# Shaping a nanobody against ribonuclease P protein

An arginine projects from a helix of the bacterial ribonuclease P protein component, offering a positive charge and hydrogen-bond donors beside a patch of leucine, alanine and valine. That surface is our target, and our binder is a nanobody. Nothing here has been tested at the bench: the structures and all changes in binding come from computation.

Target sequence: MAGTGRFTKSDKLLSRAQFDAVFARKQSVGDRRLTLFFAPNQAGQPRLGLVVSTAFGNAVKRNLFKRRLREIFRRHRALLGAVDVIAMPARHGEARSAGHAELEQSWLALCVKASARGSN

Starting nanobody: QVQLQESGGGLVQPGGSLRLSCIASGRTSSIELMGWFRQVPGKERTFVSGILWSDGSTYYVNSVKGRFTISRDRAKNTVYLQMNSLKPEDTAVYYCAAKGRNPFSVYWGQGTQVTVSS

This is the structural model for those sequences.
């Protein structure tokens, strides 16, 4: 099986230190569904961290959100380079009602916004 | 580097149509996504539509689905936005954007004004 499209350990932020490093950069973009925090990394590839609080919903809803974001990340990793990204549901209520297509639209738009901030 | 040149904006009546074009030039082989954003004064740019260069998959914000169609001509490095059934809330400056593989590489056009007046 080709590795394209798989989500493996090398695609993940695994430690608190890695999460803290991204948050300390204080670089974020967001819309009504999704907030992304980002920081350059030295891993040479994009990595994804997910933070979904219990306020978002029950375990089923939180796991569905996480699964959707992993699938979206996997599909579109070519839009990212050596950057760590933490994805969270936006604080607005629209995050809870967003389906796969809506989250994907948000992801694409926010990756463009993040690039604009970083390219300056 | 990539340069983007937009055209096709203008003034139309509600229910009318416009077709926006965006020609990319320069080092276009690195483009992964092209698309359109729009901006109303006092607000940030918001996503309208995009097309993945690799497989041609298209994406639309819900408010334009069924009314707007993004398409491309790979040979000309051009994307089009066919805008039908225009509404006053579509009034904005429309920007073409191109995103490459570099995490911080994004290119914007100069913007083209679309005005839908009742």

Residues are numbered sequentially along each chain, not by an antibody scheme. The arginine is the target's Arg75, and it faces CDR2, the second of the nanobody's three binding loops. CDR1 lies by the target's Ala78 and Leu79, CDR3 reaches toward Phe38 and Ser115, and the framework covers Ala109 and Val112. Each round makes one replacement in the incumbent, the best design so far.

## Round 1: aspartate 55 to glutamate

Asp55, in CDR2, forms a salt bridge with the target's Arg75. The glutamate form of the binder is predicted to grip about as tightly as the incumbent, which stays. The salt bridge survives, suggesting that this site tolerates an extra methylene if the charge is kept.

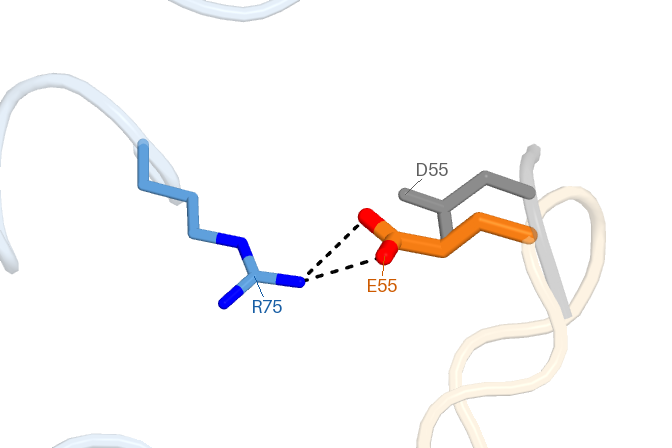
Aspartate 55 to glutamate beside Arg75, with the old side chain gray, the new one orange and target residues blue. These views use one predicted model apiece and draw its polar contacts as dashes; some don't hold up in repeat predictions, and the text doesn't count them.

## Round 2: valine 106 to isoleucine

Val106, in CDR3, rests against the target's Ser115 and Ala116. The computed result for isoleucine is much weaker binding. The model cannot place this variant reliably, so there are no new contacts to read. Isoleucine adds only one carbon, which hints at very little spare room.

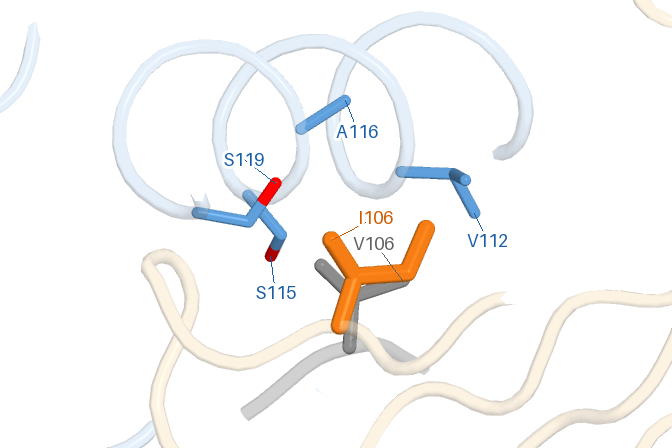
Valine 106 to isoleucine, with target Val112, Ser115, Ala116 and Ser119.

## Round 3: tyrosine 59 to aspartate

Tyr59, in CDR2, hydrogen-bonds to the target's Arg75 and Glu104 and packs against Glu104 and Leu108. The aspartate variant performs far worse than the incumbent in the prediction, and its position on the target is uncertain. Aspartate probably lacks the reach and packing surface of the ring, and it brings negative charge toward Glu104.

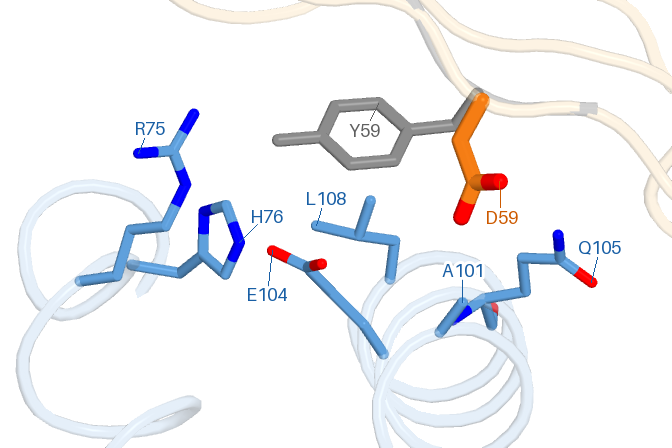
Tyrosine 59 to aspartate, overlaid on the incumbent's pose, with target Arg75, Glu104, Gln105 and Leu108.

## Round 4: phenylalanine 104 to leucine

The binder's Phe104, in CDR3, lies against the target's Phe38, Pro40 and Gly118. With leucine here, predicted affinity is essentially preserved, and the incumbent remains. Leucine keeps only the Gly118 contact, so the ring's packing on Phe38 and Pro40 seems to contribute less than its appearance suggests.

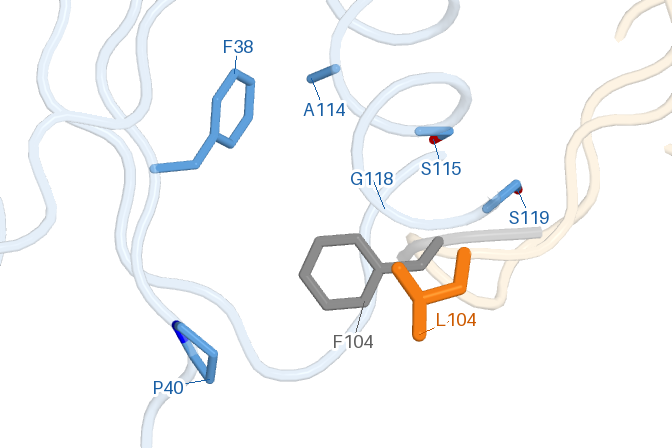
Phenylalanine 104 to leucine, with target Phe38, Pro40, Ser115 and Gly118.

## Round 5: glutamate 32 to valine

Glu32, in CDR1, leans on the target's Ala78. The valine form is expected to hold the target about as tightly, and is not adopted. Valine packs against the neighboring Leu79 instead. One nonpolar contact apparently substitutes for another, and the charge seems dispensable.

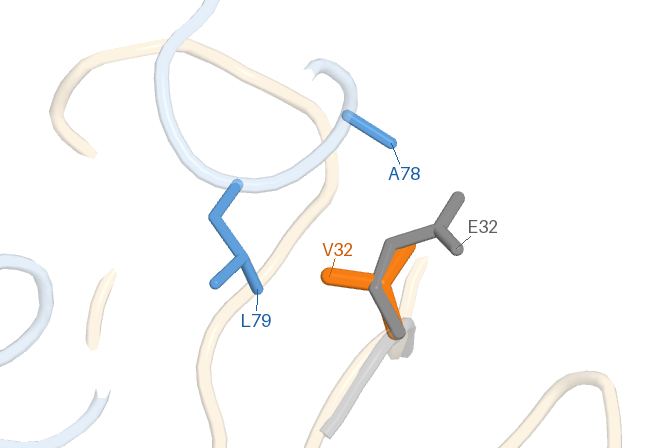
Glutamate 32 to valine, with target Ala78 and Leu79.

## Round 6: tyrosine 59 to valine

We return to the binder's Tyr59, which spans the target's Arg75, Glu104 and Leu108. Valine gives weaker computed binding and no dependable pose. Since a neutral side chain also loses, charge repulsion is unlikely to be the whole story for aspartate. Both lack tyrosine's long ring and the hydroxyl at its tip.

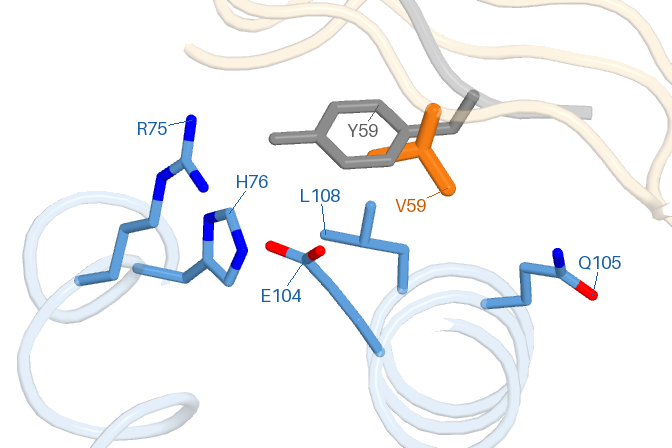
Tyrosine 59 to valine, with target Arg75, Glu104, Gln105 and Leu108.

## Round 7: valine 106 to phenylalanine

The binder's Val106 still sits against the target's Ser115 and Ala116. The phenylalanine variant is predicted to fare far worse than the incumbent, and the model settles on no convincing complex. As with isoleucine, crowding is the likely cause: extra hydrophobic surface helps only where there is space for it.

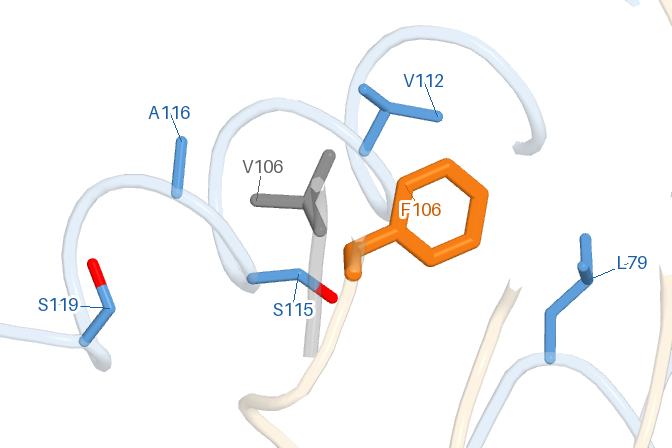
Valine 106 to phenylalanine, with target Leu79, Val112, Ser115 and Ala116.

## Round 8: glutamate 32 to asparagine

The binder's Glu32 has the target's Ala78 as its packing partner. With asparagine, predicted affinity falls steeply and the docking becomes unreliable. Lost charge is a poor explanation, because valine is tolerated. Perhaps a short polar amide suits this nonpolar patch less than valine or glutamate's carbon stem, but the contacts do not settle the matter.

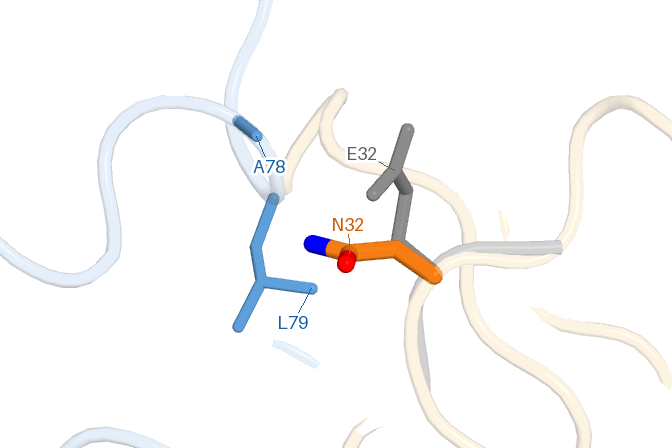
Glutamate 32 to asparagine, overlaid on the incumbent's pose, with target Ala78 and Leu79.

## Round 9: arginine 101 to tryptophan

Arg101, in CDR3, only grazes the target from Ala78 to Gly81. The tryptophan form is modelled as gripping far less tightly, with no trustworthy placement. Such light contacts do not explain so large a loss, though a rigid, bulky ring may disturb the loop where flexible arginine fits.

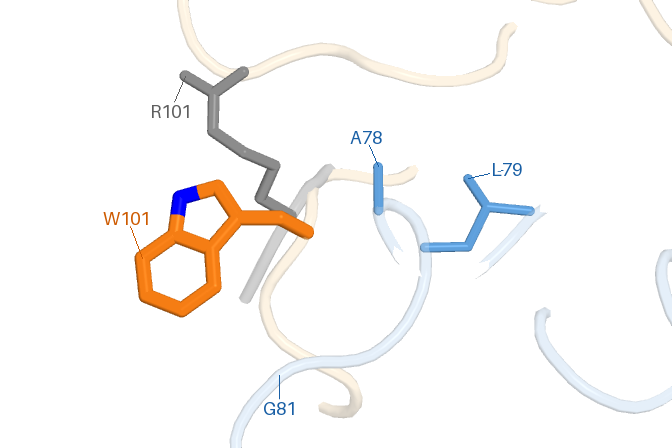
Arginine 101 to tryptophan, with target Ala78, Leu79 and Gly81.

## Round 10: aspartate 55 to tyrosine

The binder's Asp55 pairs its charge with the target's Arg75. For tyrosine, the calculation gives much weaker binding and leaves the pose in doubt. Glutamate keeps the charge and is tolerated, whereas tyrosine removes it and adds bulk. Either difference could be responsible.

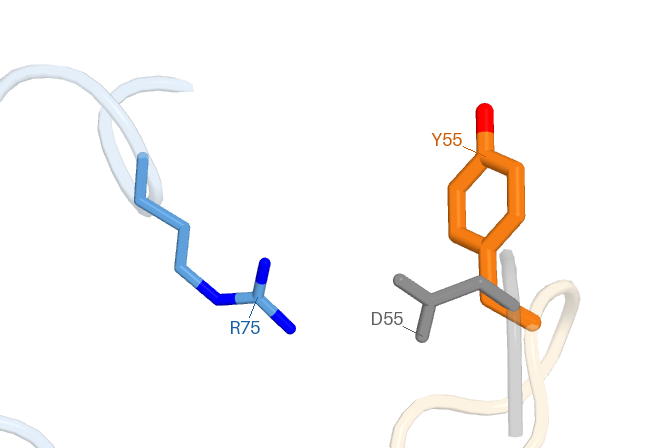
Aspartate 55 to tyrosine, overlaid on the incumbent's pose, with target Arg75.

## Round 11: asparagine 102 to arginine

Asn102, in CDR3, has no consistent contact with the target. The arginine variant outperforms the incumbent in the prediction and takes its place, so Arg102 is carried forward.

The new side chain merely brushes the target's Leu80, but its surroundings shift. The binder's Pro103 now packs on the target's Ala82, and its Phe104 on Ser115. Meanwhile the binder's Leu33 loses its packing on Leu79, and its Lys99 gives up packing on Val112 and a hydrogen bond to Ser115. The benefit may come from reseating the loop, although this mixed exchange does not clearly account for it.

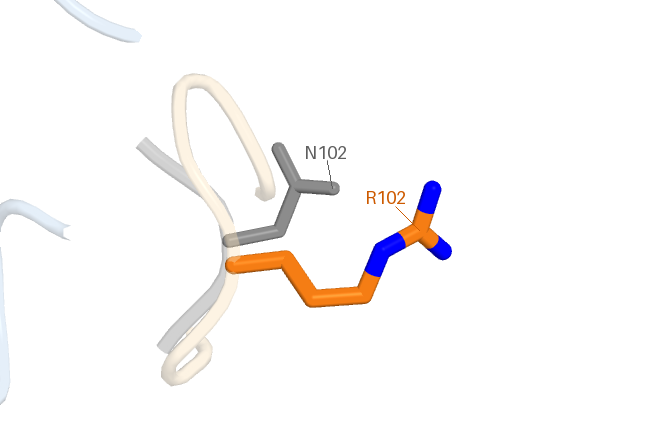
Asparagine 102 to arginine, with no target residue near enough to draw.

## Round 12: lysine 99 to proline

Lys99, in CDR3, hydrogen-bonds to the backbone of the target's Leu79 and packs against Leu79 and Ser115. With proline, expected affinity drops sharply, and no reliable complex emerges. Proline has neither lysine's reach nor its amino group, and it may also distort the base of the loop.

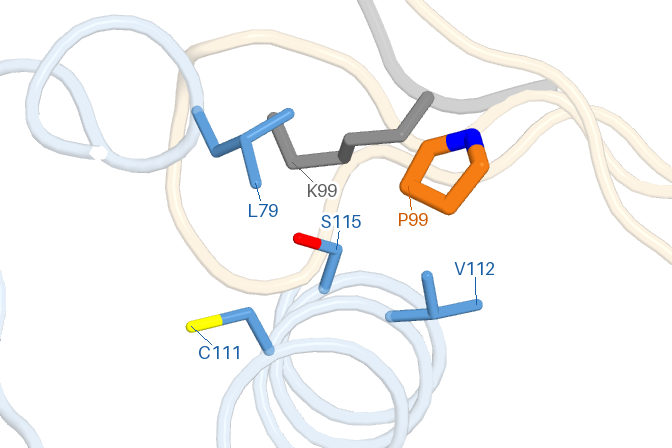
Lysine 99 to proline, overlaid on the incumbent's pose, with target Leu79, Cys111, Val112 and Ser115.

## Round 13: leucine 33 to tyrosine

In the incumbent, Leu33 of CDR1 makes only glancing contact with the target's Leu79, Leu108 and Val112. The tyrosine form is predicted to grip far less tightly and cannot be positioned with confidence. Loose contact need not mean free space: the ring may be too large, or its hydroxyl poorly suited to these nonpolar neighbors.

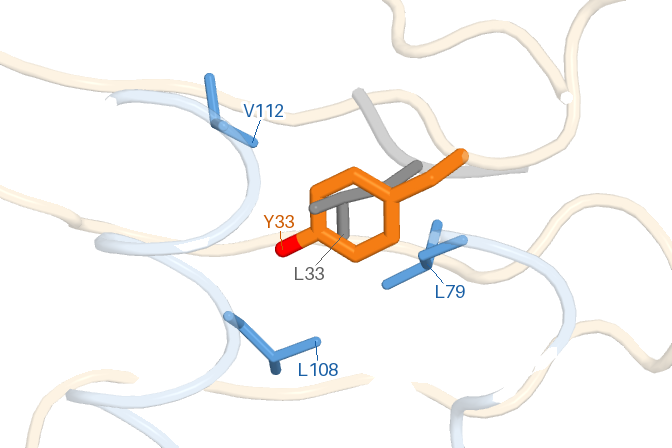
Leucine 33 to tyrosine, with target Leu79, Leu108 and Val112.

## Round 14: lysine 99 to serine

The binder's Lys99 lies along the target's Leu79 and Ser115, reaching the Leu79 backbone. Computed binding is much weaker with serine, and the pose is again unresolved. Serine imposes none of proline's backbone restriction, so the two results together point to the loss of lysine's long, charged side chain.

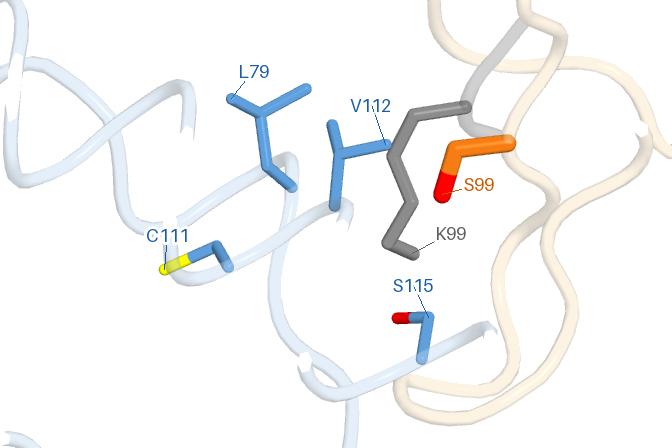
Lysine 99 to serine, with target Leu79, Cys111, Val112 and Ser115.

## Round 15: aspartate 55 to glutamate

This replacement now comes with Arg102 in place, and the binder's Asp55 still bridges to the target's Arg75. The variant is predicted to perform on par with the incumbent, which is retained. Glutamate keeps the salt bridge, and the binder's Phe104 picks up the target's Ser119 without evident benefit. Either acid seems to serve.

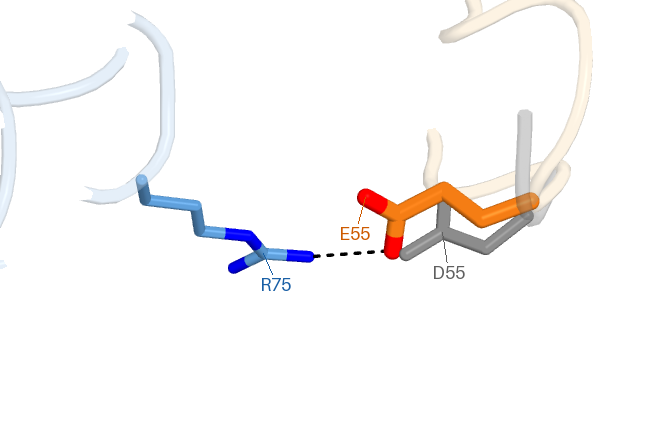
Aspartate 55 to glutamate, with target Arg75.

## Round 16: tyrosine 59 to valine

In the Arg102 design, the binder's Tyr59 hydrogen-bonds to the target's Glu104 and packs on Glu104, Gln105 and Leu108. With valine, modelled affinity plunges, and no credible pose is found. Tyrosine matters here even without its earlier bond to Arg75, which suggests that its hold on the Glu104 helix is valuable in itself.

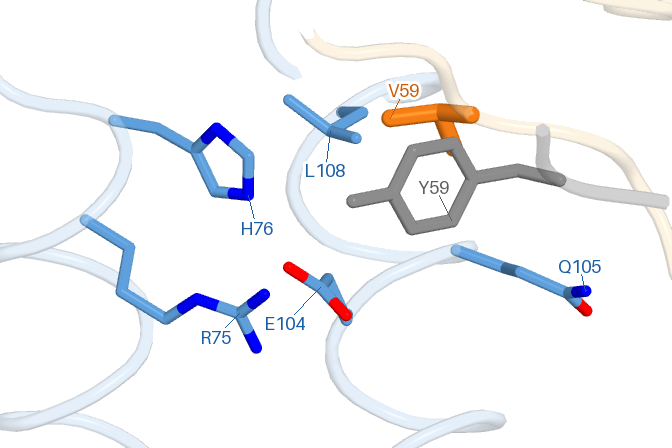
Tyrosine 59 to valine, with target Arg75, Glu104, Gln105 and Leu108.

## Round 17: valine 106 to serine

The binder's Val106 continues to press on the target's Ser115 and Ala116. The serine form is predicted to grip far more tightly. It becomes the incumbent, carrying both Arg102 and Ser106.

Serine hydrogen-bonds to the backbone of the target's Val112. The binder's Leu33 now packs on the target's Leu79 and Leu108, and its Phe37 on Lys113, while its Lys99 and Phe104 lose packing on Ser115 and Gly118, respectively. A smaller side chain probably lets the surfaces settle together while its hydroxyl finds a partner. That reading also fits the losses with the larger isoleucine and phenylalanine.

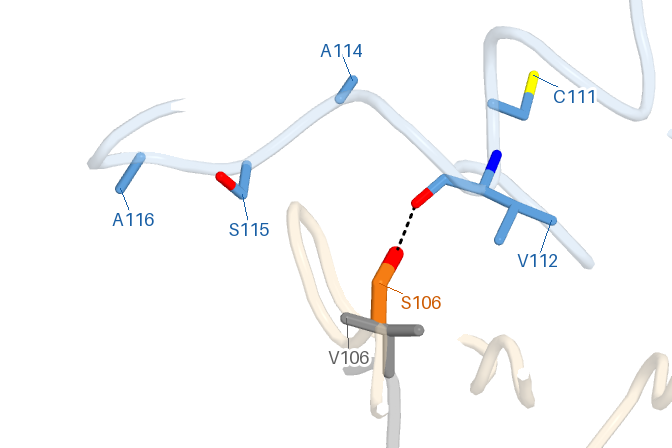
Valine 106 to serine, with target Cys111, Val112, Ser115 and Ala116.

## Round 18: glycine 100 to lysine

Gly100, in CDR3, just skims the target's Ala78 and Leu79. Lysine yields weaker computed binding, and the incumbent stands. The new residue only brushes Leu79, while distant contacts disappear: the binder's Arg45 and Leu52 stop packing on the target's Asn120 and His76, and its Tyr59 loses the hydrogen bond to Glu104. Glycine may permit a loop shape that seats the whole nanobody better.

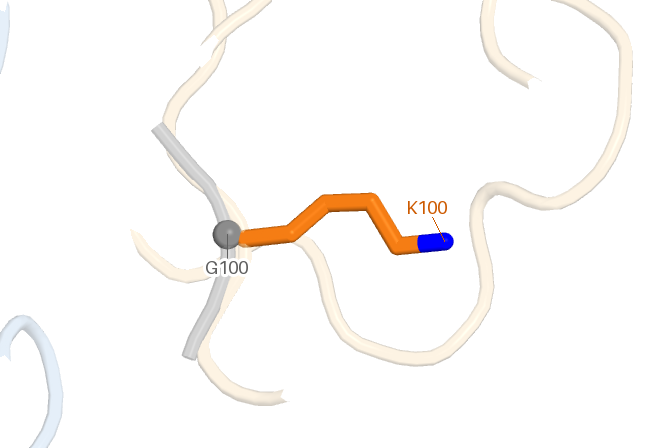
Glycine 100 to lysine, with no target residue near enough to draw.

## The resulting design

The best design combines asparagine 102 to arginine with valine 106 to serine. It is predicted to bind far better than the starting nanobody, and its interface is modelled with confidence.

Final nanobody: QVQLQESGGGLVQPGGSLRLSCIASGRTSSIELMGWFRQVPGKERTFVSGILWSDGSTYYVNSVKGRFTISRDRAKNTVYLQMNSLKPEDTAVYYCAAKGRRPFSSYWGQGTQVTVSS

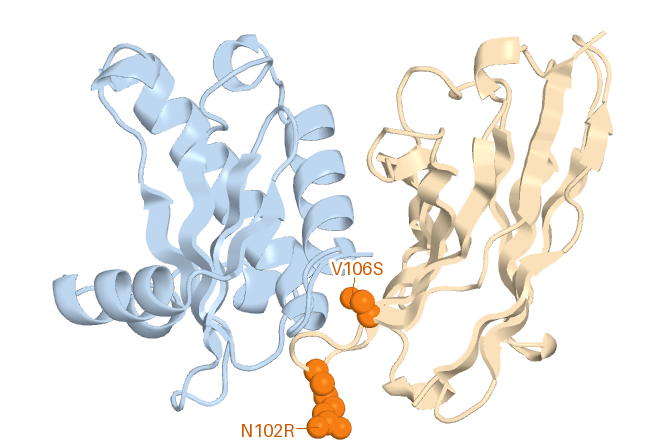
The whole final complex, with the target pale blue, the binder pale orange and the side chains that differ from the start as orange spheres.

## What this target asks of a binder

The predictions favor tyrosine at binder position 59, spanning the target's Arg75, Glu104 and Leu108, and lysine at 99, reaching the Leu79 backbone. At 106 they favor a small hydrogen-bond donor facing the backbone of the target's Val112. They also prefer leucine at 33, glycine at 100 and arginine at 101 and 102, with the effects at 100 and 102 probably indirect.

Either acid suits position 55, although its salt bridge to the target's Arg75 is absent from the final model. Position 32 accepts glutamate or valine, and 104 accepts phenylalanine or leucine. The framework's Phe37, Phe47 and Trp108 cover the target's helix from Gln105 to Lys113, and its Glu44 pairs with Lys113, but none of these is tested by replacement.

The predictions argue against short side chains at binder positions 59 and 99, asparagine at 32, large aromatic rings at 33, 55 and 101, and added bulk at 100 and 106. On this surface, they favor keeping the long anchoring side chains and leaving CDR3 room to settle.